# Editing an antibody Fv against a BC1872 family protein

The target is a BC1872 family protein from Paenibacillus.

Target sequence: MTQTALTREQVLALKPGNNLDLIVAIEVMGHEPGEFKDGWIKLGPKFEGCPKRYSTDMSAAWEVIKTVQKEWAWEMKMHNTACEVDVYIGRKVYTSKNVSEAICKAALLAVLDI

Starting Fv, with VH and VL each numbered sequentially: VH: QVQLQESGPGLVAPSQSLSITCTVSGFSLTDYAVNWVRQPPGKGLEWLGMIAGNGNAYYNSALKSRLSISKDNSKSQVFLKMNSLHTDDTARYYCARPYRRGLLYWGQGTTLTVSS VL: DIVLTQSPASLSASVGETVTITCRASGNIKRFFAWYQQKQGKSPQLLVYYTSRLADGVPSRFSGSGSGTQYSLKINSLQPEDFGSYYCQHIKSPPYTFGGGTKLEIK

The two are predicted to dock like this:
Amino acid sequence: MTQTALTREQVLALKPGNNLDLIVAIEVMGHEPGEFKDGWIKLGPKFEGCPKRYSTDMSAAWEVIKTVQKEWAWEMKMHNTACEVDVYIGRKVYTSKNVSEAICKAALLAVLDI
Amino acid sequence: QVQLQESGPGLVAPSQSLSITCTVSGFSLTDYAVNWVRQPPGKGLEWLGMIAGNGNAYYNSALKSRLSISKDNSKSQVFLKMNSLHTDDTARYYCARPYRRGLLYWGQGTTLTVSS
Amino acid sequence: DIVLTQSPASLSASVGETVTITCRASGNIKRFFAWYQQKQGKSPQLLVYYTSRLADGVPSRFSGSGSGTQYSLKINSLQPEDFGSYYCQHIKSPPYTFGGGTKLEIK
Repeated sequence: MTQTALTREQVLALKPGNNLDLIVAIEVMGHEPGEFKDGWIKLGPKFEGCPKRYSTDMSAAWEVIKTVQKEWAWEMKMHNTACEVDVYIGRKVYTSKNVSEAICKAALLAVLDI
Repeated sequence: QVQLQESGPGLVAPSQSLSITCTVSGFSLTDYAVNWVRQPPGKGLEWLGMIAGNGNAYYNSALKSRLSISKDNSKSQVFLKMNSLHTDDTARYYCARPYRRGLLYWGQGTTLTVSS
Repeated sequence: DIVLTQSPASLSASVGETVTITCRASGNIKRFFAWYQQKQGKSPQLLVYYTSRLADGVPSRFSGSGSGTQYSLKINSLQPEDFGSYYCQHIKSPPYTFGGGTKLEIK
């Protein structure tokens, strides 16, 4: 009921890794949080495990794009002088040298409307 | 402030075509999908389709052959077109915008009567 | 297409009672699930999104729950203003089908 809603600042401060992956799994990808161990999601009727590595594995990050593109336009712009990418999802943007992180954070900003 | 308003012809003969316009304000059509939902008199809600921010349209499977959804981003308008109208298409037609994967913002709806 | 089977179709209850409306999906909808209230002659109003999150301004006596294919809306301590129709909807993937509705009448 009263879990504090994630702020923009909290999302932007997340590092690539299990915590960011977990939040993406729940908020963007629709997974249920696990009951047996912090950081787990439900993977089937009787078992739980870690979320996919959305923030560090581009194949997993692409699943995030496939999900959000049903409702939001998206675009990626490469900055060759800084080796960074801007990821736009709707009107939200995140810039990173890590494309998977940028996808995850832009998706969270769009889905949570922060 | 987010607002949606439907406008349509009110009364249409069977076999003719319908065009309903949803005019939006307070948000850009490139940022959010717009959904169409109808409700026949005394009956439940039926999802008709949507157009996503990127312009991709999705339709109710049973009505897909008769529906077309398009938009004009610069005019903030979404268009619902339906061909080959039947009396069963008599309903109140709504447009709605999602917020966090629920349809939070609804227009007031416009009534279509299909009658000879 | 995912079919939502909403039950009951109608329900009578007294002020102060607790009621539960259920919706069963023909496939796993991964908590992309919403509940709407519709009063006579008005547009639907979002009550619950993402299975269990209350829309702004919705009283805390409403709660949503569920996972997989089974979802519920619970109304604790019914008030006179709660009468009307209720609809579930999934938002997993198009088509975003609705349940058949539940008419809640206050005795």

All structures and effects described here come from computational prediction rather than measurement.

## Candidate 1: VH R101S

VH R101 lies in CDR-H3. Its contacts are unknown, because the starting Fv has no reliable placement on the target. With serine here, predicted binding is weaker. The placement remains uncertain, so no contact explains the difference, and the starting design stays as the parent.

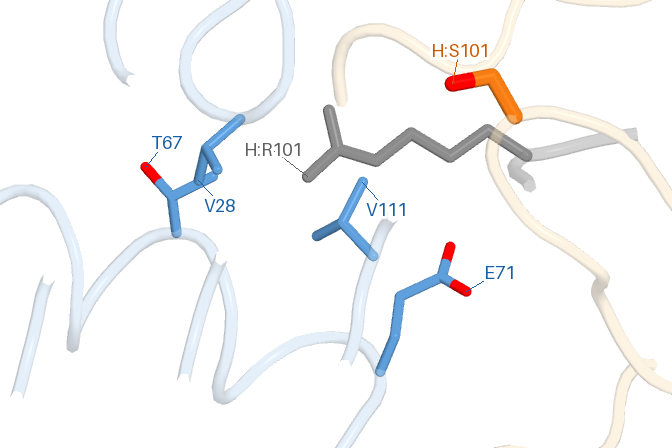
VH R101S near target V28, T67, E71 and V111, with the old side chain in gray, the new one in orange and target residues in blue. In every panel, a dashed line is a polar contact in that particular model; the text counts only contacts that most of the models share.

## Candidate 2: VH Y32V

VH Y32, in CDR-H1, likewise has no assignable contacts. The edit comes out ahead in the prediction and is carried forward. The Fv now takes a defined position, with V32 just grazing target E71. So light a contact explains little, but removing the bulky ring may let the loop approach the target.

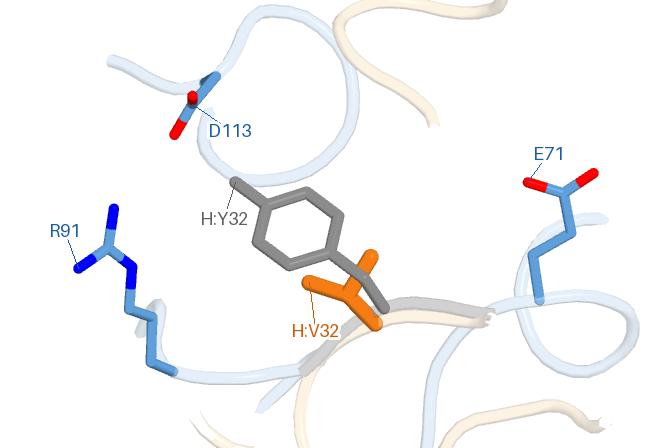
VH Y32V with target E71, R91 and D113.

## Candidate 3: VL F32Y + Y96F

VL F32, in CDR-L1, rests against target M29 and G30, while VL Y96, in CDR-L3, hydrogen-bonds to target E71. Together the edits are predicted to destabilize the complex greatly, and the Fv loses its defined position. An added hydroxyl may suit the methionine contact poorly, or the deleted hydroxyl may be missed at E71. The pair cannot separate these possibilities.

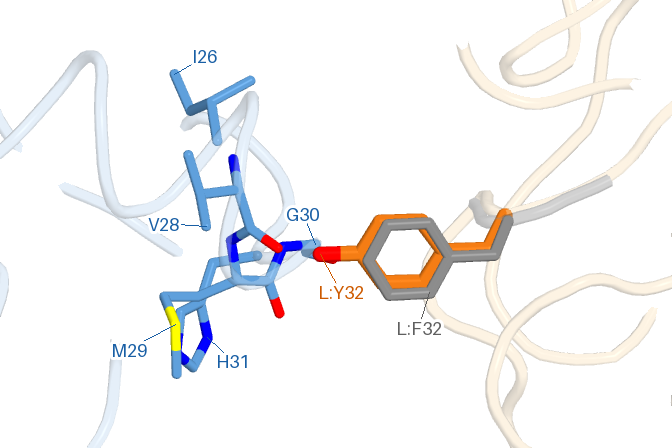
VL F32Y, laid onto the parent's pose, with target I26, V28, M29, G30 and H31.

## Candidate 4: VL F32I + L54Q

VL F32 again starts against target M29 and G30, and VL L54, in CDR-L2, brushes target T2. The modelled interface deteriorates, so the parent stands. Q54 still brushes T2, but I32 retains only G30, and VL Y50 stops packing against target I26. Isoleucine may lack the ring's reach, although L54Q could contribute.

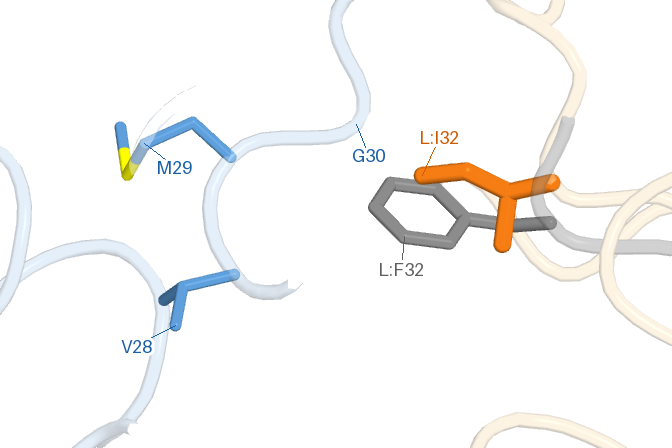
VL F32I with target V28, M29 and G30.

## Candidate 5: VH R100P + R101N

In CDR-H3, VH R100 lies against target L112 and hydrogen-bonds to its backbone, while VH R101 bonds to the backbone of target V28. These edits are expected to reduce affinity sharply. No dependable pose remains. Proline cannot donate a hydrogen bond and restricts the loop, and asparagine is much shorter than arginine, so either could break a link to the target.

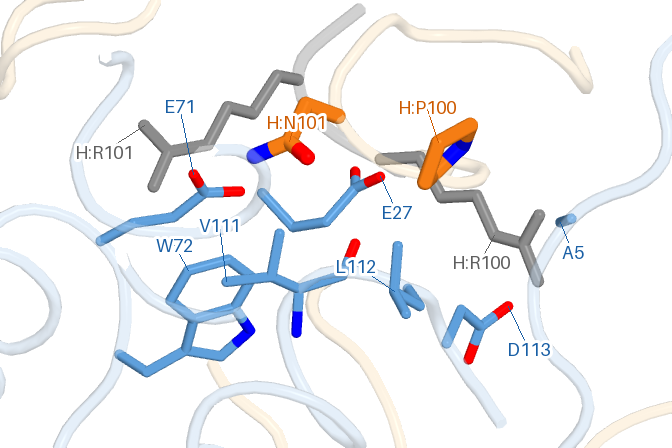
VH R100P + R101N with target A5, E27, E71, W72, V111, L112 and D113.

## Candidate 6: VL Y50I

VL Y50, in CDR-L2, packs against target I26 and hydrogen-bonds to its backbone. The candidate falls far behind in the prediction, with no settled placement. Isoleucine has neither the ring nor the hydroxyl, which suggests that this parent's pose relies on the tyrosine's hold on I26.

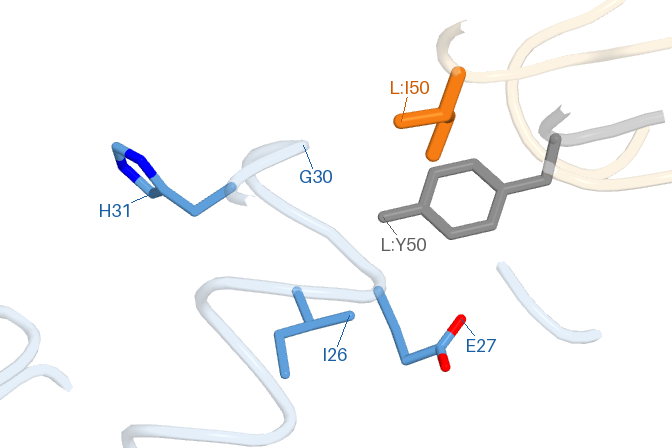
VL Y50I with target I26, E27, G30 and H31.

## Candidate 7: VH R101Y

VH R101 contributes a hydrogen bond to the backbone of target V28. Tyrosine is predicted to stabilize the complex greatly, and this candidate becomes the parent.

Y101 keeps the V28 bond, packs against target T67, V68, K70 and E71, and bonds to E71 through its own backbone. The ring probably succeeds by covering this helical surface while still offering a donor, a combination that serine and asparagine lack.

The pose also shifts. VH D31 gains a backbone bond with target A73, and VH V32 settles against target E71 and W72. In exchange, VH D31 leaves target R91, VH Y99 leaves target D113, and VH R100 loses its bond to target L112.

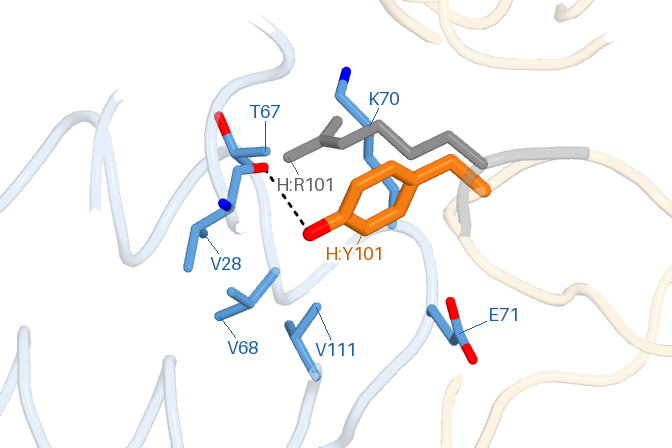
VH R101Y, with the old binder laid onto the new pose, beside target V28, T67, V68, K70, E71 and V111.

## Candidate 8: VH D31S + VL Y96S

VH D31, in CDR-H1, pairs backbone to backbone with target A73 and rests on target G90. VL Y96 now only skims target K70. Predicted binding is much weaker, and the placement becomes uncertain. Serine could in principle keep the backbone bond, so lost packing or lost support within the Fv may be responsible. Neither edit is kept.

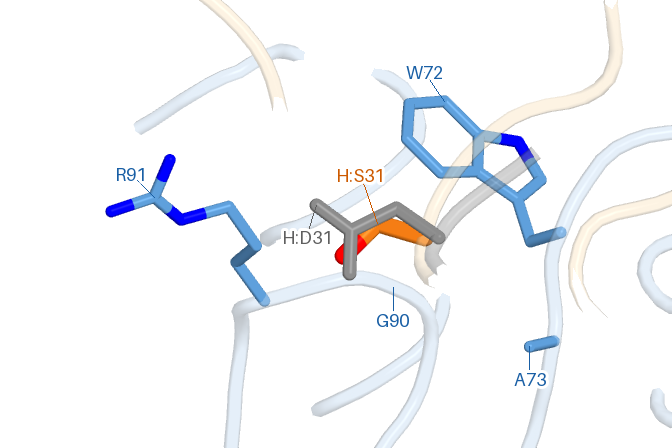
VH D31S with target W72, A73, G90 and R91.

## Candidate 9: VH M50E + G53L

In CDR-H2, VH M50 has a marginal contact with target K70, and VH G53 has one with target A73. The modelled interface deteriorates severely, leaving no reliable pose. Such slight contacts do not explain the loss. Glutamate may put charge in a sheltered position, or leucine may crowd a space that suits glycine.

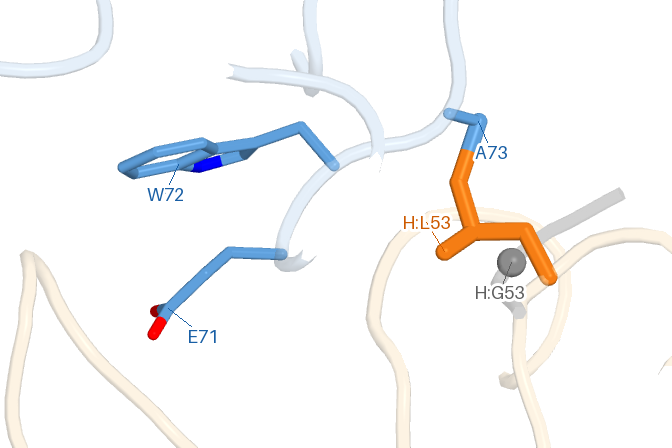
VH G53L with target E71, W72 and A73.

## Candidate 10: VL S52Y + R53T

Both CDR-L2 residues engage target E32, VL S52 by a hydrogen bond and VL R53 by a salt bridge. R53 also bonds to the backbones of target I26 and H31. The pair is expected to reduce affinity and is dropped.

Y52 bonds to E32 and packs against it, but T53 makes no lasting contact. As the pose shifts, CDR-H3 gains packing on target V111, L112 and D113, while VH V32 leaves target E71 and W72 and VH R100 loses a salt bridge with target E27. Losing the R53 network is a plausible cause, though it is not isolated here.

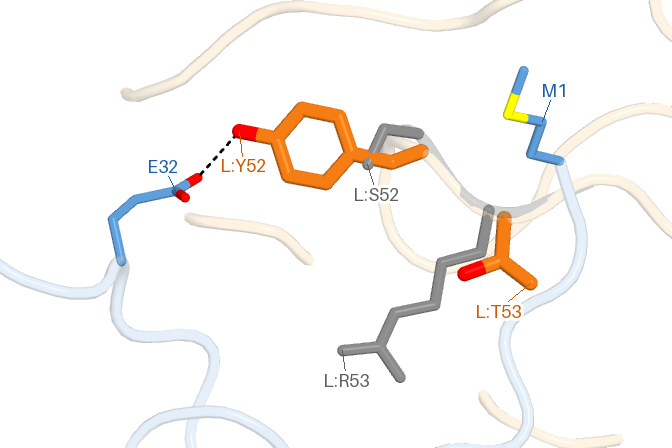
VL S52Y + R53T, with the old binder laid onto the new pose, beside target M1 and E32.

## Candidate 11: VH P98G

VH P98, in CDR-H3, presses against target E71. Glycine is predicted to destabilize the complex substantially, and the Fv no longer docks in a clear way. The edit removes both a packing surface and a backbone restraint, so proline probably helps hold the loop in shape as well as touching the target.

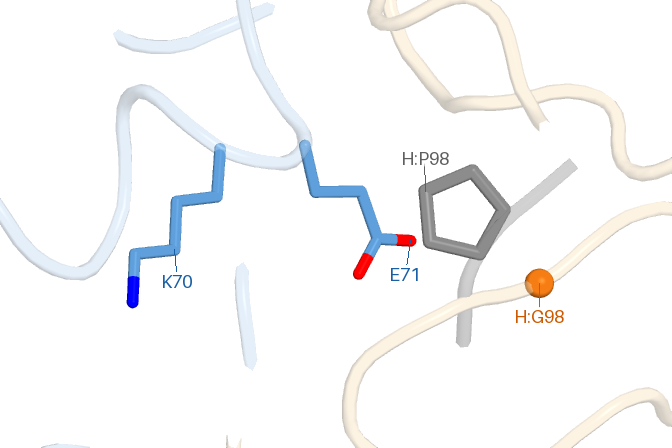
VH P98G with target K70 and E71.

## Candidate 12: VH A33N + Y99R

VH A33, in CDR-H1, forms a backbone-to-backbone bond with target E71, which VH Y99, in CDR-H3, only grazes. Predicted binding is stronger, and both edits enter the parent.

N33 keeps the backbone bond, packs on E71 and adds bonds to the backbones of target Q69 and K70. R99 bonds to the backbone of target V111, and VH D31 regains its contact with target R91. Helix ends often expose unpaired carbonyls, which may explain why donors suit both sites. Either edit could supply the gain.

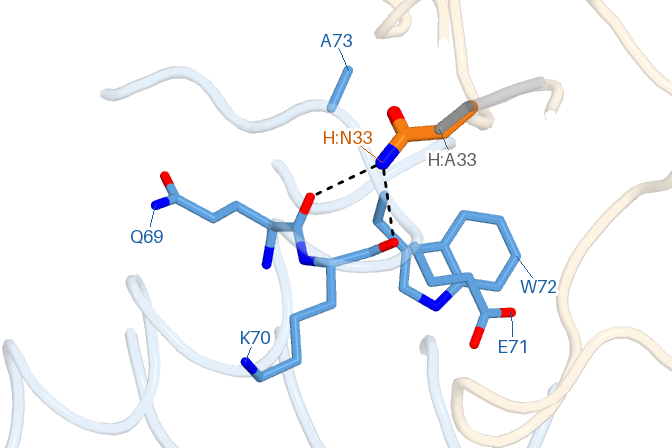
VH A33N with target Q69, K70, E71, W72 and A73.

## Candidate 13: VL Y96F

VL Y96 makes only a glancing contact with target K70. Predicted binding is essentially unchanged, and the parent is retained. F96 has no persistent target contact, and VL R31 loses its contacts with target M29 and G30. The hydroxyl seems dispensable in this pose, though that need not hold for candidate 3, whose parent uses it to bind E71.

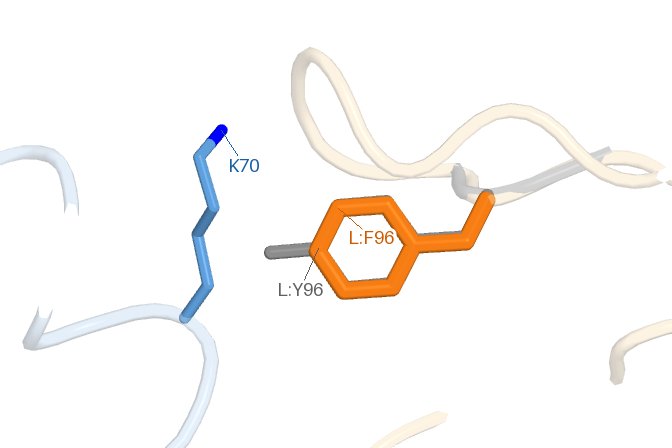
VL Y96F with target K70.

## Candidate 14: VL Y50I + K92Q

VL Y50 now bonds to the backbone of target E27 and lies against target G30. VL K92, in CDR-L3, bonds through its backbone to target K70. The pair is expected to enhance affinity and is carried forward.

I50 keeps only the G30 packing, and Q92 preserves the backbone bond. VH Y101 loses its packing on target V68, and VL R31 its packing on target M29 and G30, so the contacts do not explain the gain. Glutamine may relieve repulsion near K70, but neither edit is tested alone in this parent. The contrast with candidate 6 suggests that the effect of Y50I depends on the pose and the accompanying edits.

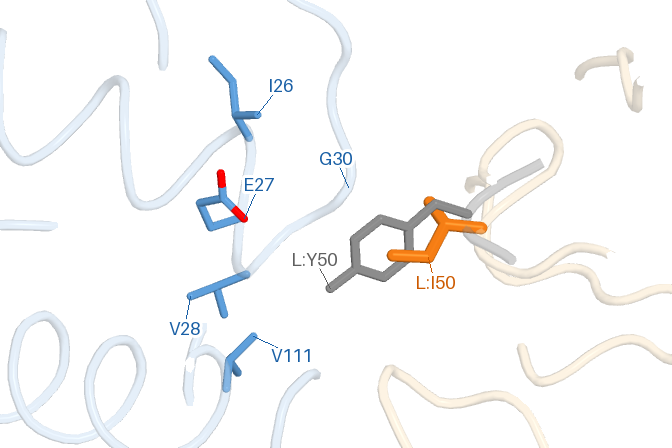
VL Y50I with target I26, E27, V28, G30 and V111.

## Candidate 15: VL R53W

VL R53 bonds to the backbones of target I26 and H31, rests on target G30 and forms a salt bridge with target E32. Tryptophan comes out behind in the prediction and is not kept. W53 merely brushes G30 and H31, while VH R100 loses its bond to target V111 and VL F32 loses its packing on target M29. Like threonine, tryptophan lacks arginine's charge and multiple donors, which this site appears to favor.

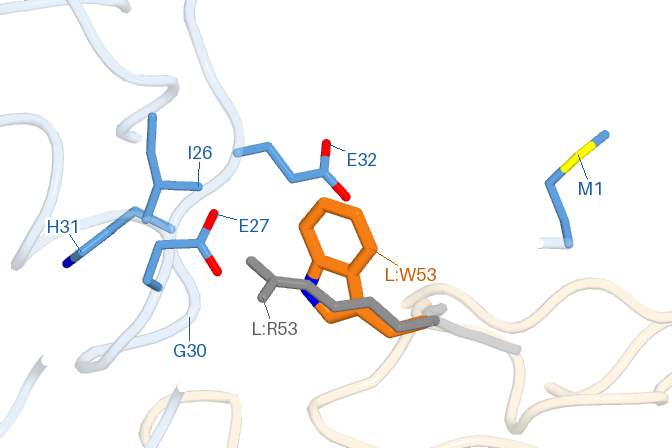
VL R53W with target M1, I26, E27, G30, H31 and E32.

## The resulting design

Candidate 14 is the best overall, carrying VH Y32V + A33N + Y99R + R101Y and VL Y50I + K92Q. Its predicted binding is far stronger than that of the starting Fv, and its interface is modelled with confidence.

Final Fv: VH: QVQLQESGPGLVAPSQSLSITCTVSGFSLTDVNVNWVRQPPGKGLEWLGMIAGNGNAYYNSALKSRLSISKDNSKSQVFLKMNSLHTDDTARYYCARPRRYGLLYWGQGTTLTVSS VL: DIVLTQSPASLSASVGETVTITCRASGNIKRFFAWYQQKQGKSPQLLVYITSRLADGVPSRFSGSGSGTQYSLKINSLQPEDFGSYYCQHIQSPPYTFGGGTKLEIK

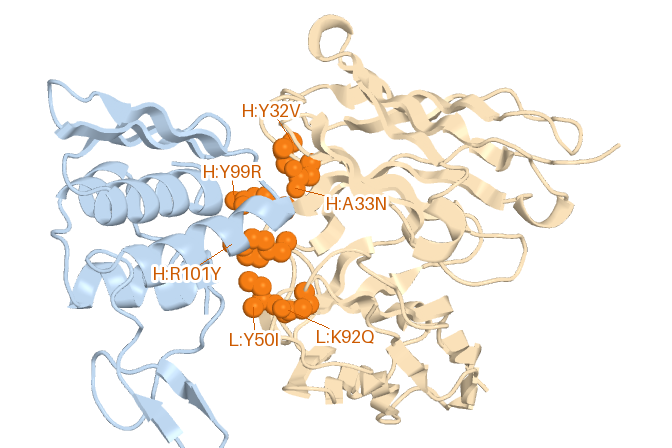
The whole final complex, with the target in pale blue, the binder in pale orange and side chains that differ from the start as orange spheres.

## What the predictions favor for this target

The interface centers on target T67 to A73, flanked by target I26 to E32 and V111. Many of its hydrogen bonds reach the target's backbone, favoring well-placed donors. The clearest preference is tyrosine at VH 101, which bonds to V28 while packing on the helix bearing K70 and E71. Beside it, the predictions favor proline at VH 98, the smaller valine at VH 32, and the pair of VH N33 and R99.

Arginines at VH 100 and VL 53 suit target E27 and E32 and nearby backbone groups. VL F32 supplies a nonpolar ring against target M29, T67 and K70, while the backbones of VL I91 and Q92 bond to K70. VL I50 is supported only together with Q92 in the later pose.

The predictions argue against glycine at VH 98, serine at VH 101 and replacing VL R53 with an uncharged residue. Evidence from paired edits also counsels caution with proline at VH 100, replacing VL F32, serine at VH 31 or VL 96, and added charge or bulk at VH 50 and 53.